Interviewer: What is the target, and where is its site?

Designer: It is a bacterial plasmid stabilization system protein. The site spans part of a helix, neighbouring strands and two loops. Every structure and change in binding discussed here is computed, with no measurement to confirm it.

Interviewer: The target sequence is: MKVRFLTLAQQELDDAVAWYNEQTTGLGQEFLDELDRVVRRAVTFPMSCPEIEPGVHRCLLARFPYGLIYGVDRETIVVVAVAHLHREPRYWVGRI

The starting antibody Fv, numbered sequentially along each chain, is: VH: EVTLKESGPALVKPTQTLTLTCTFSGFLFKSPGLSLGWIRQPPGKALEWLANIRPDDEKFYNPSLKNRLTISKDTSKNQVVLTMTNMDPVDTATYYCARLYHNVLMVWGQGTMVTVSS VL: DIQMTQSPSSLSASVGDRVTITCLASEDIDLVFAWYQQKPGKAPKLLIYAASFLHSGVPSRFSGSGSGTDYTLTISSLQPEDFATYYCQQSYSRPFTFGGGTKVEIK

Modelled complex:
Amino acid sequence: MKVRFLTLAQQELDDAVAWYNEQTTGLGQEFLDELDRVVRRAVTFPMSCPEIEPGVHRCLLARFPYGLIYGVDRETIVVVAVAHLHREPRYWVGRI
Amino acid sequence: EVTLKESGPALVKPTQTLTLTCTFSGFLFKSPGLSLGWIRQPPGKALEWLANIRPDDEKFYNPSLKNRLTISKDTSKNQVVLTMTNMDPVDTATYYCARLYHNVLMVWGQGTMVTVSS
Amino acid sequence: DIQMTQSPSSLSASVGDRVTITCLASEDIDLVFAWYQQKPGKAPKLLIYAASFLHSGVPSRFSGSGSGTDYTLTISSLQPEDFATYYCQQSYSRPFTFGGGTKVEIK
Repeated sequence: MKVRFLTLAQQELDDAVAWYNEQTTGLGQEFLDELDRVVRRAVTFPMSCPEIEPGVHRCLLARFPYGLIYGVDRETIVVVAVAHLHREPRYWVGRI
Repeated sequence: EVTLKESGPALVKPTQTLTLTCTFSGFLFKSPGLSLGWIRQPPGKALEWLANIRPDDEKFYNPSLKNRLTISKDTSKNQVVLTMTNMDPVDTATYYCARLYHNVLMVWGQGTMVTVSS
Repeated sequence: DIQMTQSPSSLSASVGDRVTITCLASEDIDLVFAWYQQKPGKAPKLLIYAASFLHSGVPSRFSGSGSGTDYTLTISSLQPEDFATYYCQQSYSRPFTFGGGTKVEIK
């Protein structure tokens, strides 16, 4: 399985890392490490995270109030959003 | 250090327009996910969200007060301004400025008490 | 608008007690929920957001739980500095709305 981040999802990832580094030195790396573990879980078990919409799954991070929003396109995990849980519900729907 | 400081009149007469200014420091109001907003609290009562504004100038208002509220920003002065028209004694409250990150009220100003009376 | 029903409206407790405060939303808010502490004459202060995540600097005796419409704040061992009013808030849908508050007083 390959992994592809939509441009807006990559921007959300980068913004979250910057935000956490501003809060505490090294916290952005901890966020990135946990996000990477969640991405690897999605690659290994694409259907293991709850389906929140047809063809769209959300894996929650344990230590950070974020969800990885993704779909599966053939052999590729497509990351639609790196979504803060307080964002407006379904704000990413227009990206699919 | 992030700081938020509310300023404006302590006393307003009924029907007058209230203008409150929040002066902020310790961050650039550019980051995605940030917004600045206003919450009020009548004496001894619950909090009420009023409005917030994003760096791209997107604005949100409490629908119950939408026709009375205007929020604006001047990023060159590090200010957000709330205007509330047709003030009434029931609008007597402490008014707080807050910084939001993804709609979470992360940092609050000290608040400014506004009394509306003749 | 989403109504937040907070209970109890007040309680008396002793230092060392476990304190539980509940908040019911009028519809499912999917964890988009926060708790605030307010001391007399002071601004509210964020304790917990996303239902269960402690804000930086908040003591570990504070915890949040819940899902759907039912949310709970627990203070595992009440300290003298915890006597305050606590407010719940949803930000799932605008207008963002708060509970009526719970005043925690010394017994």

The first round pairs heavy p.Asn103Tyr with light p.Asp30Tyr. Asn103 hydrogen-bonds to target Glu88 and the His86 backbone, while Asp30 forms a salt bridge with target Arg58. Is this variant predicted to bind less well than the start?

Designer: Yes, its predicted binding is much weaker, so the start remains our template, the best design so far. No reliable pose emerges. Losing those polar bonds probably hurts, but neither mutation can be singled out.

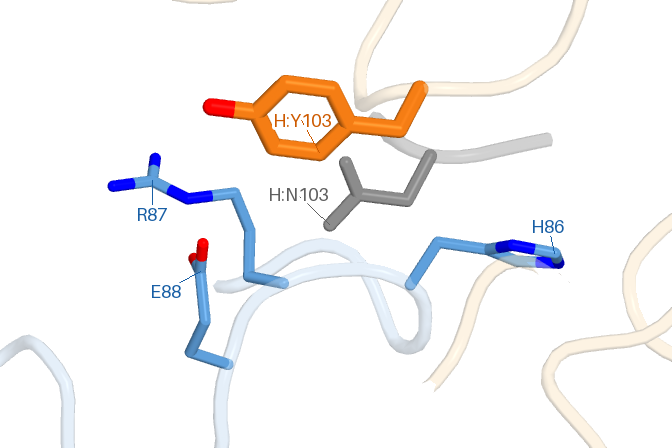
Heavy p.Asn103Tyr, with the old side chain gray, the new one orange, and target His86, Arg87 and Glu88 blue. In every panel, a dashed line is a polar contact in that particular model; the text counts only contacts that most of the models share.

Interviewer: Light Ala50 rests against target Leu85 and hydrogen-bonds through its backbone to His86. Light Tyr92 lies against target Pro89. Do light p.Ala50Phe and p.Tyr92Phe make a better binder?

Designer: No, a worse one is predicted. Its placement is uncertain. A ring may crowd light position 50, though the lost tyrosine hydroxyl could also matter.

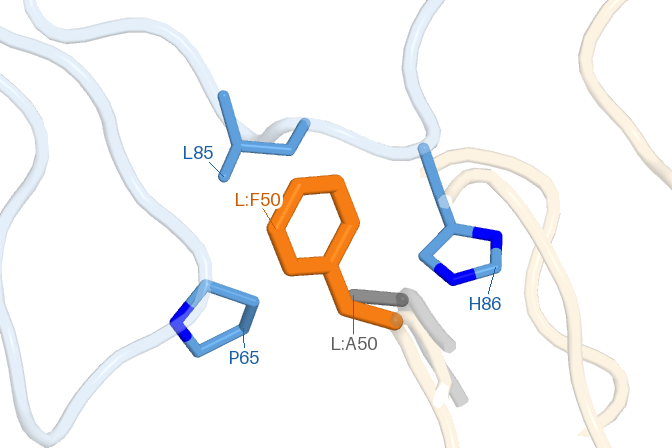
Light p.Ala50Phe beside target Pro65, Leu85 and His86.

Interviewer: Heavy His102, in CDR-H3, contacts target His84 and Arg87, and light Phe33 grazes target His86. Tell me what heavy p.His102Glu and light p.Phe33Glu do to affinity.

Designer: They raise predicted affinity, and both enter the template. Glu102 lies against target His84, and Glu33 still only grazes His86. An acid may suit the neighbourhood of target Arg87, but these contacts don't explain the gain.

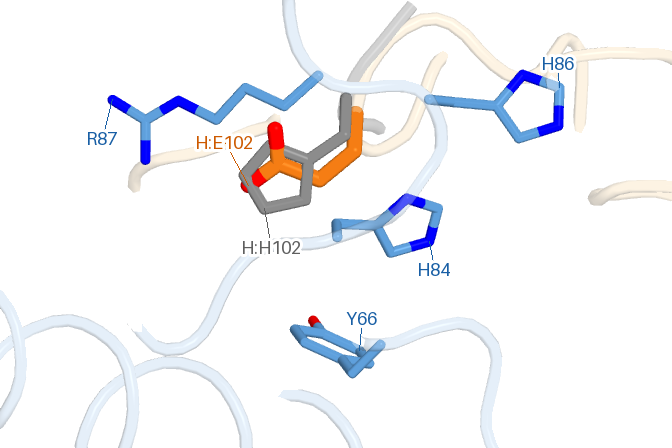
Heavy p.His102Glu with target Tyr66, His84, His86 and Arg87.

Interviewer: Heavy Asn103 still bonds to target His86 and Glu88, and light Tyr92 meets target Pro89. Would one expect heavy p.Asn103Pro with light p.Tyr92Arg to bind less well?

Designer: Yes, it is expected to bind far less well, with no dependable pose. Proline cannot reproduce asparagine's hydrogen bonds and may distort CDR-H3, while arginine may cover Pro89 poorly.

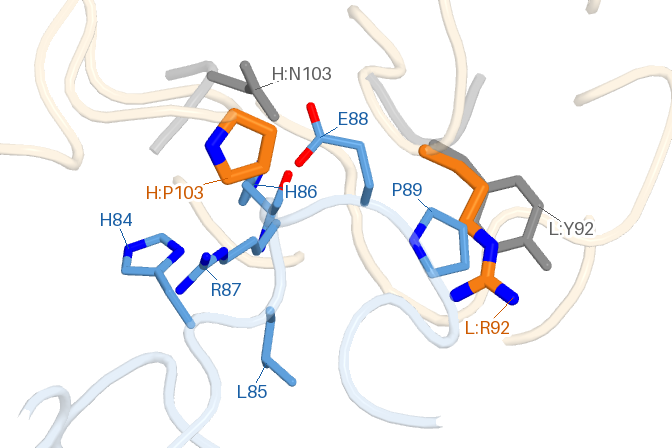
Heavy p.Asn103Pro and light p.Tyr92Arg, laid onto the earlier design's pose, with target His84 through Pro89.

Interviewer: With those same contacts in play, do heavy p.Asn103Leu and light p.Tyr92Gly make a better binder?

Designer: No, a much worse one in the prediction, and its contacts are unresolved. Leucine is about asparagine's size but lacks its polar group, and glycine removes the ring beside target Pro89. Either loss could be responsible.

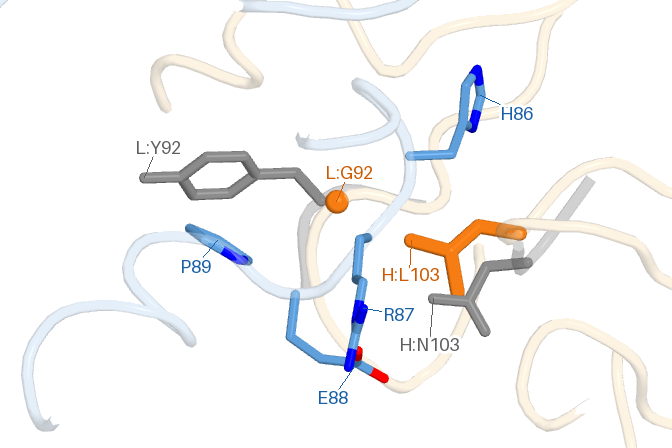
Heavy p.Asn103Leu and light p.Tyr92Gly, superimposed on the earlier design's pose, with target His86 through Pro89.

Interviewer: Light Phe53, in CDR-L2, lies along the target loop from Ala62 to Pro65. Tell me what light p.Phe53Trp does to affinity.

Designer: It lowers predicted affinity sharply. The variant cannot be placed with confidence, but this mutation acts alone. I infer that the loop fits a phenyl ring closely and cannot accommodate the larger indole.

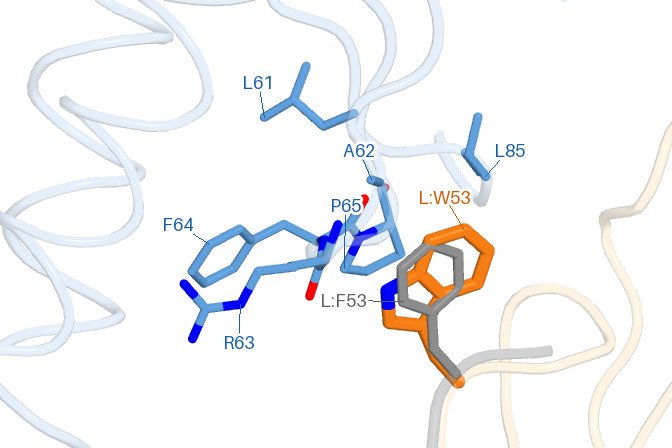
Light p.Phe53Trp with target Leu61 through Pro65 and Leu85.

Interviewer: Light Val32, in CDR-L1, touches target Leu85 and His86. Is the light p.Val32Met variant expected to bind less well than the template?

Designer: No, comparable binding is expected, so the template keeps valine. Methionine retains target His86 and trades Leu85 for Pro89, while heavy Glu102 gains contact with target Arg87. The changes may simply cancel.

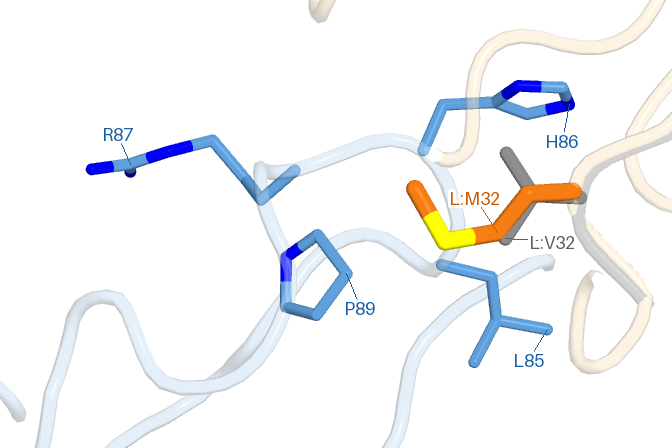
Light p.Val32Met near target Leu85, His86, Arg87 and Pro89.

Interviewer: Heavy Arg54, in CDR-H2, forms a salt bridge with target Glu88, as light Asp30 does with target Arg58. Do heavy p.Arg54Tyr and light p.Asp30Trp improve the binder?

Designer: No, it is predicted to be far worse, and no trustworthy pose appears. Neutral aromatics probably cannot replace these charge pairs, although their separate costs are unknown.

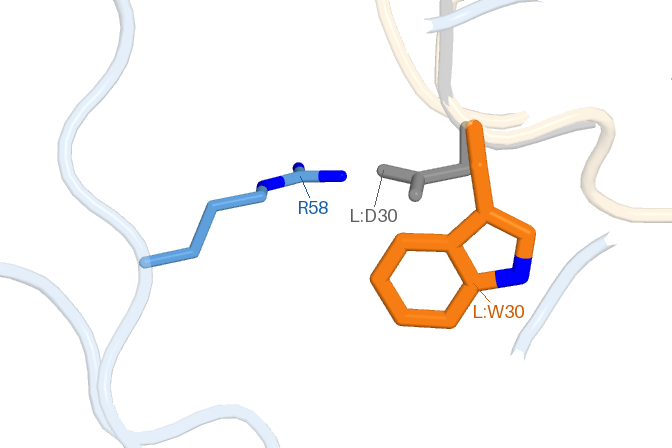
Light p.Asp30Trp, laid onto the earlier design's pose, beside target Arg58.

Interviewer: Back to light Val32, against target Leu85 and His86. Tell me what light p.Val32Ala does to affinity.

Designer: It raises computed affinity and joins the template. Alanine only brushes those residues, but light Leu31 now reaches target Leu85, and heavy Glu102 meets target Arg87. Unlike valine or methionine, a small side chain may let its neighbours settle closer. That apparently outweighs heavy Arg54 coming near the similarly charged target Arg87.

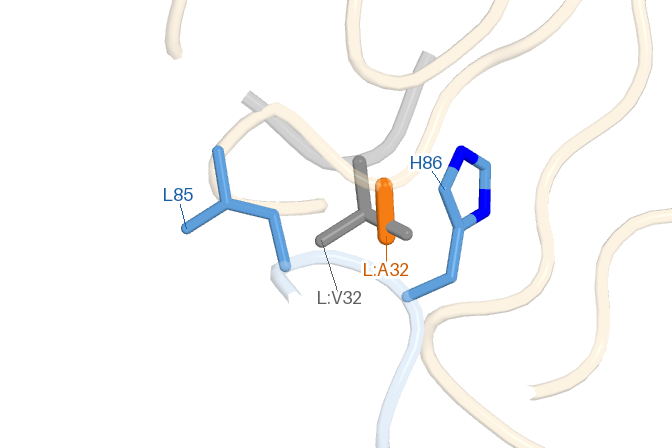
Light p.Val32Ala with target Leu85 and His86.

Interviewer: Heavy Glu102 now contacts target His84, forms a salt bridge with Arg87, and sits near the like charge of target Asp15. Would one expect heavy p.Glu102Leu to bind less well?

Designer: Yes, its predicted binding is much weaker. Leucine still touches His84 and Arg87, but the salt bridge is gone. An aliphatic side chain presumably offers arginine too little in exchange, even with any repulsion from Asp15 relieved.

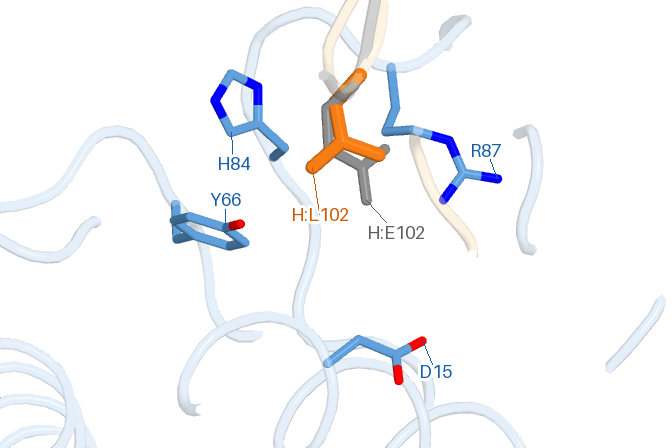
Heavy p.Glu102Leu among target Asp15, Tyr66, His84 and Arg87.

Interviewer: Heavy Gly33 skims target Asp15, and light Arg94, in CDR-L3, forms a salt bridge with target Glu88. Do heavy p.Gly33Ala and light p.Arg94Tyr make a better binder?

Designer: No, a worse one is predicted. Ala33 has no lasting target contact, while Tyr94 lies against Glu88 and hydrogen-bonds to it. A neutral bond may be a poor substitute for the charge pair, though alanine could also disturb CDR-H1.

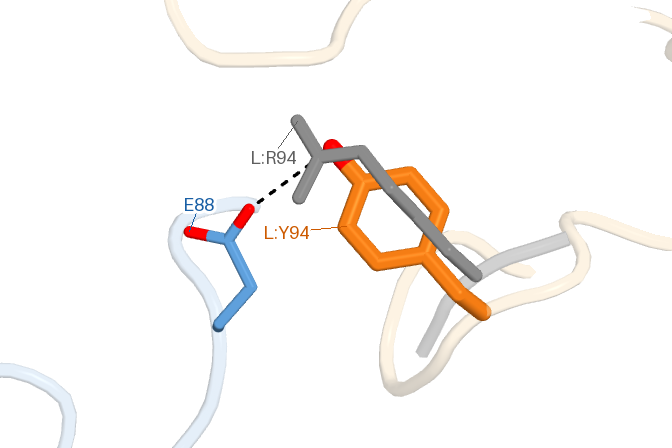
Light p.Arg94Tyr beside target Glu88.

Interviewer: Light Glu33 grazes target His86, and light Tyr49, in the framework, contacts target Pro65, His84 and His86. Tell me what light p.Glu33Phe and p.Tyr49His do to affinity.

Designer: They raise predicted affinity, and the template takes both. The restored Phe33 still just grazes His86, His49 keeps only Pro65, and light Leu31 loses target Leu85. Those contacts don't explain the gain. Phenylalanine might support the light domain's core better, or histidine might fit more easily.

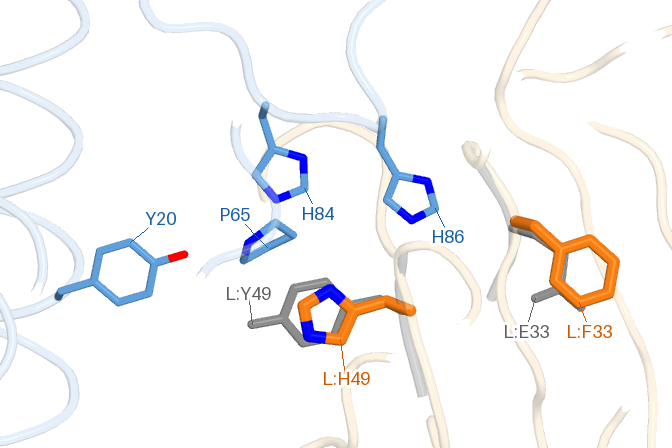
Light p.Tyr49His and p.Glu33Phe with target Tyr20, Pro65, His84 and His86.

Interviewer: Heavy Glu102 still touches target His84 and pairs with Arg87. Is the heavy p.Glu102Trp variant expected to bind less well than the template?

Designer: No, it is expected to bind better, and it becomes the template. Tryptophan contacts both residues without the salt bridge, and heavy Arg54 is no longer close to target Arg87. A broad aromatic face may offer stacking with histidine and a cation–π interaction with arginine, compensation that leucine cannot provide.

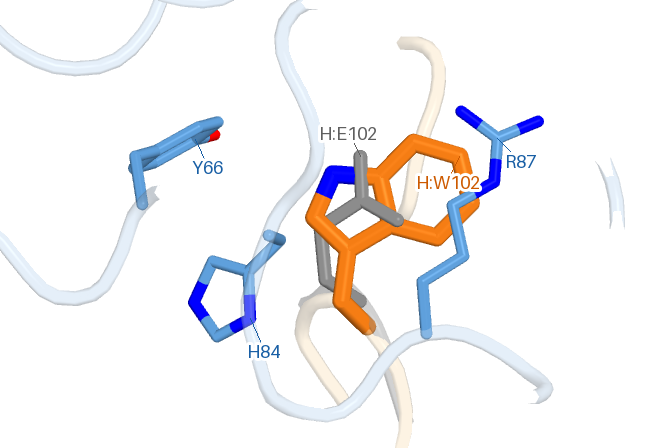
Heavy p.Glu102Trp with target Tyr66, His84 and Arg87.

Interviewer: Heavy Leu28, in CDR-H1, has no persistent target contact, while heavy Trp102 lies against target His84 and Arg87. Do heavy p.Leu28Pro and p.Trp102His improve the binder?

Designer: No, modelled binding is worse. Pro28 likewise makes no stable contact and His102 keeps both partners, but heavy Asn103 loses its hydrogen bond to target Glu88. The smaller ring may cover less surface, or proline may shift the loops.

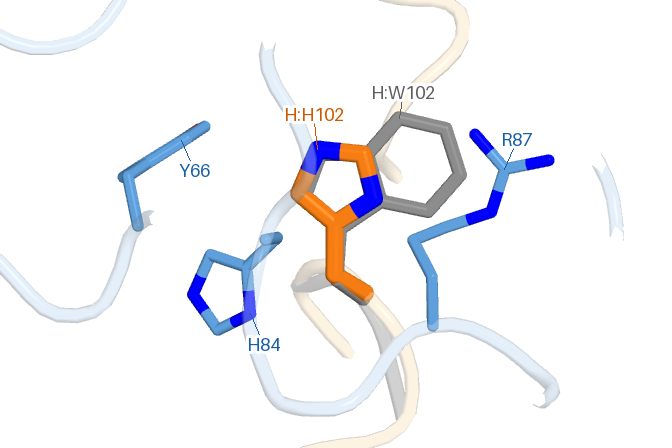
Heavy p.Trp102His near target Tyr66, His84 and Arg87.

Interviewer: Light Ser91 hydrogen-bonds to target His86, and heavy Trp102 still meets target His84 and Arg87. Tell me what heavy p.Trp102Gln with light p.Ser91Tyr does to affinity.

Designer: The pair lowers predicted affinity greatly, leaving no credible pose. Glutamine gives up the aromatic face, and tyrosine may be too bulky for serine's place beside His86. Their effects cannot be separated.

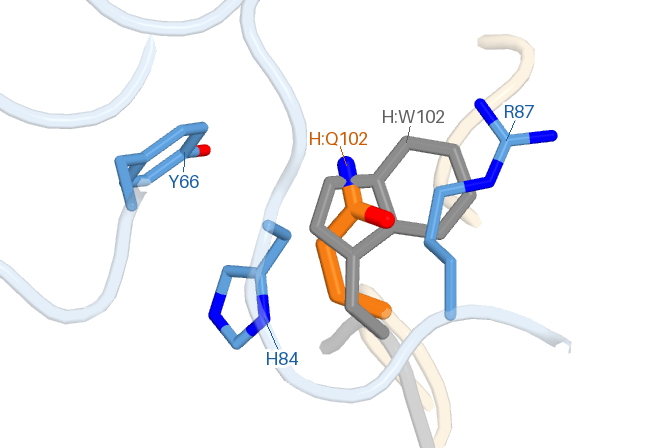
Heavy p.Trp102Gln beside target Tyr66, His84 and Arg87.

Interviewer: Which design ranks highest overall?

Designer: The template carrying heavy p.His102Trp with light p.Val32Ala and p.Tyr49His, relative to the start. Light position 33 is back to phenylalanine. It has a confidently modelled interface and is predicted to bind far better than the start. Its sequence is: VH: EVTLKESGPALVKPTQTLTLTCTFSGFLFKSPGLSLGWIRQPPGKALEWLANIRPDDEKFYNPSLKNRLTISKDTSKNQVVLTMTNMDPVDTATYYCARLYWNVLMVWGQGTMVTVSS VL: DIQMTQSPSSLSASVGDRVTITCLASEDIDLAFAWYQQKPGKAPKLLIHAASFLHSGVPSRFSGSGSGTDYTLTISSLQPEDFATYYCQQSYSRPFTFGGGTKVEIK

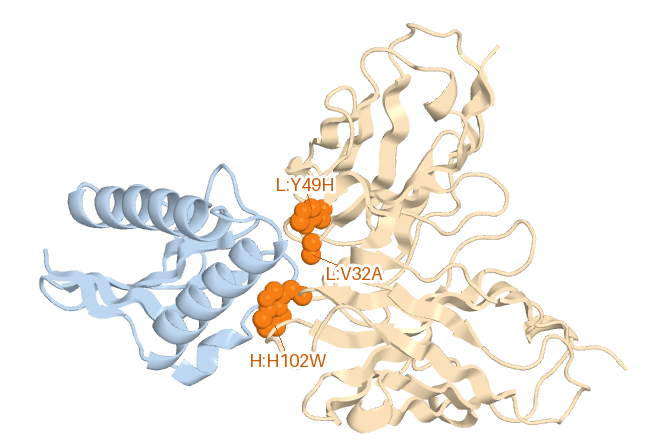
The whole final complex, with the target pale blue, the binder pale orange, and side chains that differ from the start as orange spheres.

Interviewer: So what does this target want from a binder?

Designer: The predictions favor polar partners for its loop around His86 and Glu88. Heavy Asn103, light Ser91 and the light Ala50 backbone supply hydrogen bonds. Heavy Arg54 and light Arg94 pair with target Glu88, and elsewhere light Asp30 pairs with target Arg58. The evidence for these comes from paired mutations, so their individual weights are uncertain.

Around them, the predictions favor rings of particular sizes: tryptophan at heavy 102 against target His84 and Arg87, and phenylalanine at light 53 along target Ala62 to Pro65. Light Tyr92 covers target Pro89, and light His49, favored together with light Phe33, meets target Pro65. Heavy Tyr101 contacts target Trp19, Tyr66 and His84, though no round varies it. At light 32, alanine ranks above the larger residues tried.

They argue against leucine at heavy 102 and tryptophan at light 53 and, less directly, against bulk at light 50 or 91, replacing heavy Asn103, or giving up the salt bridges to target Arg58 and Glu88.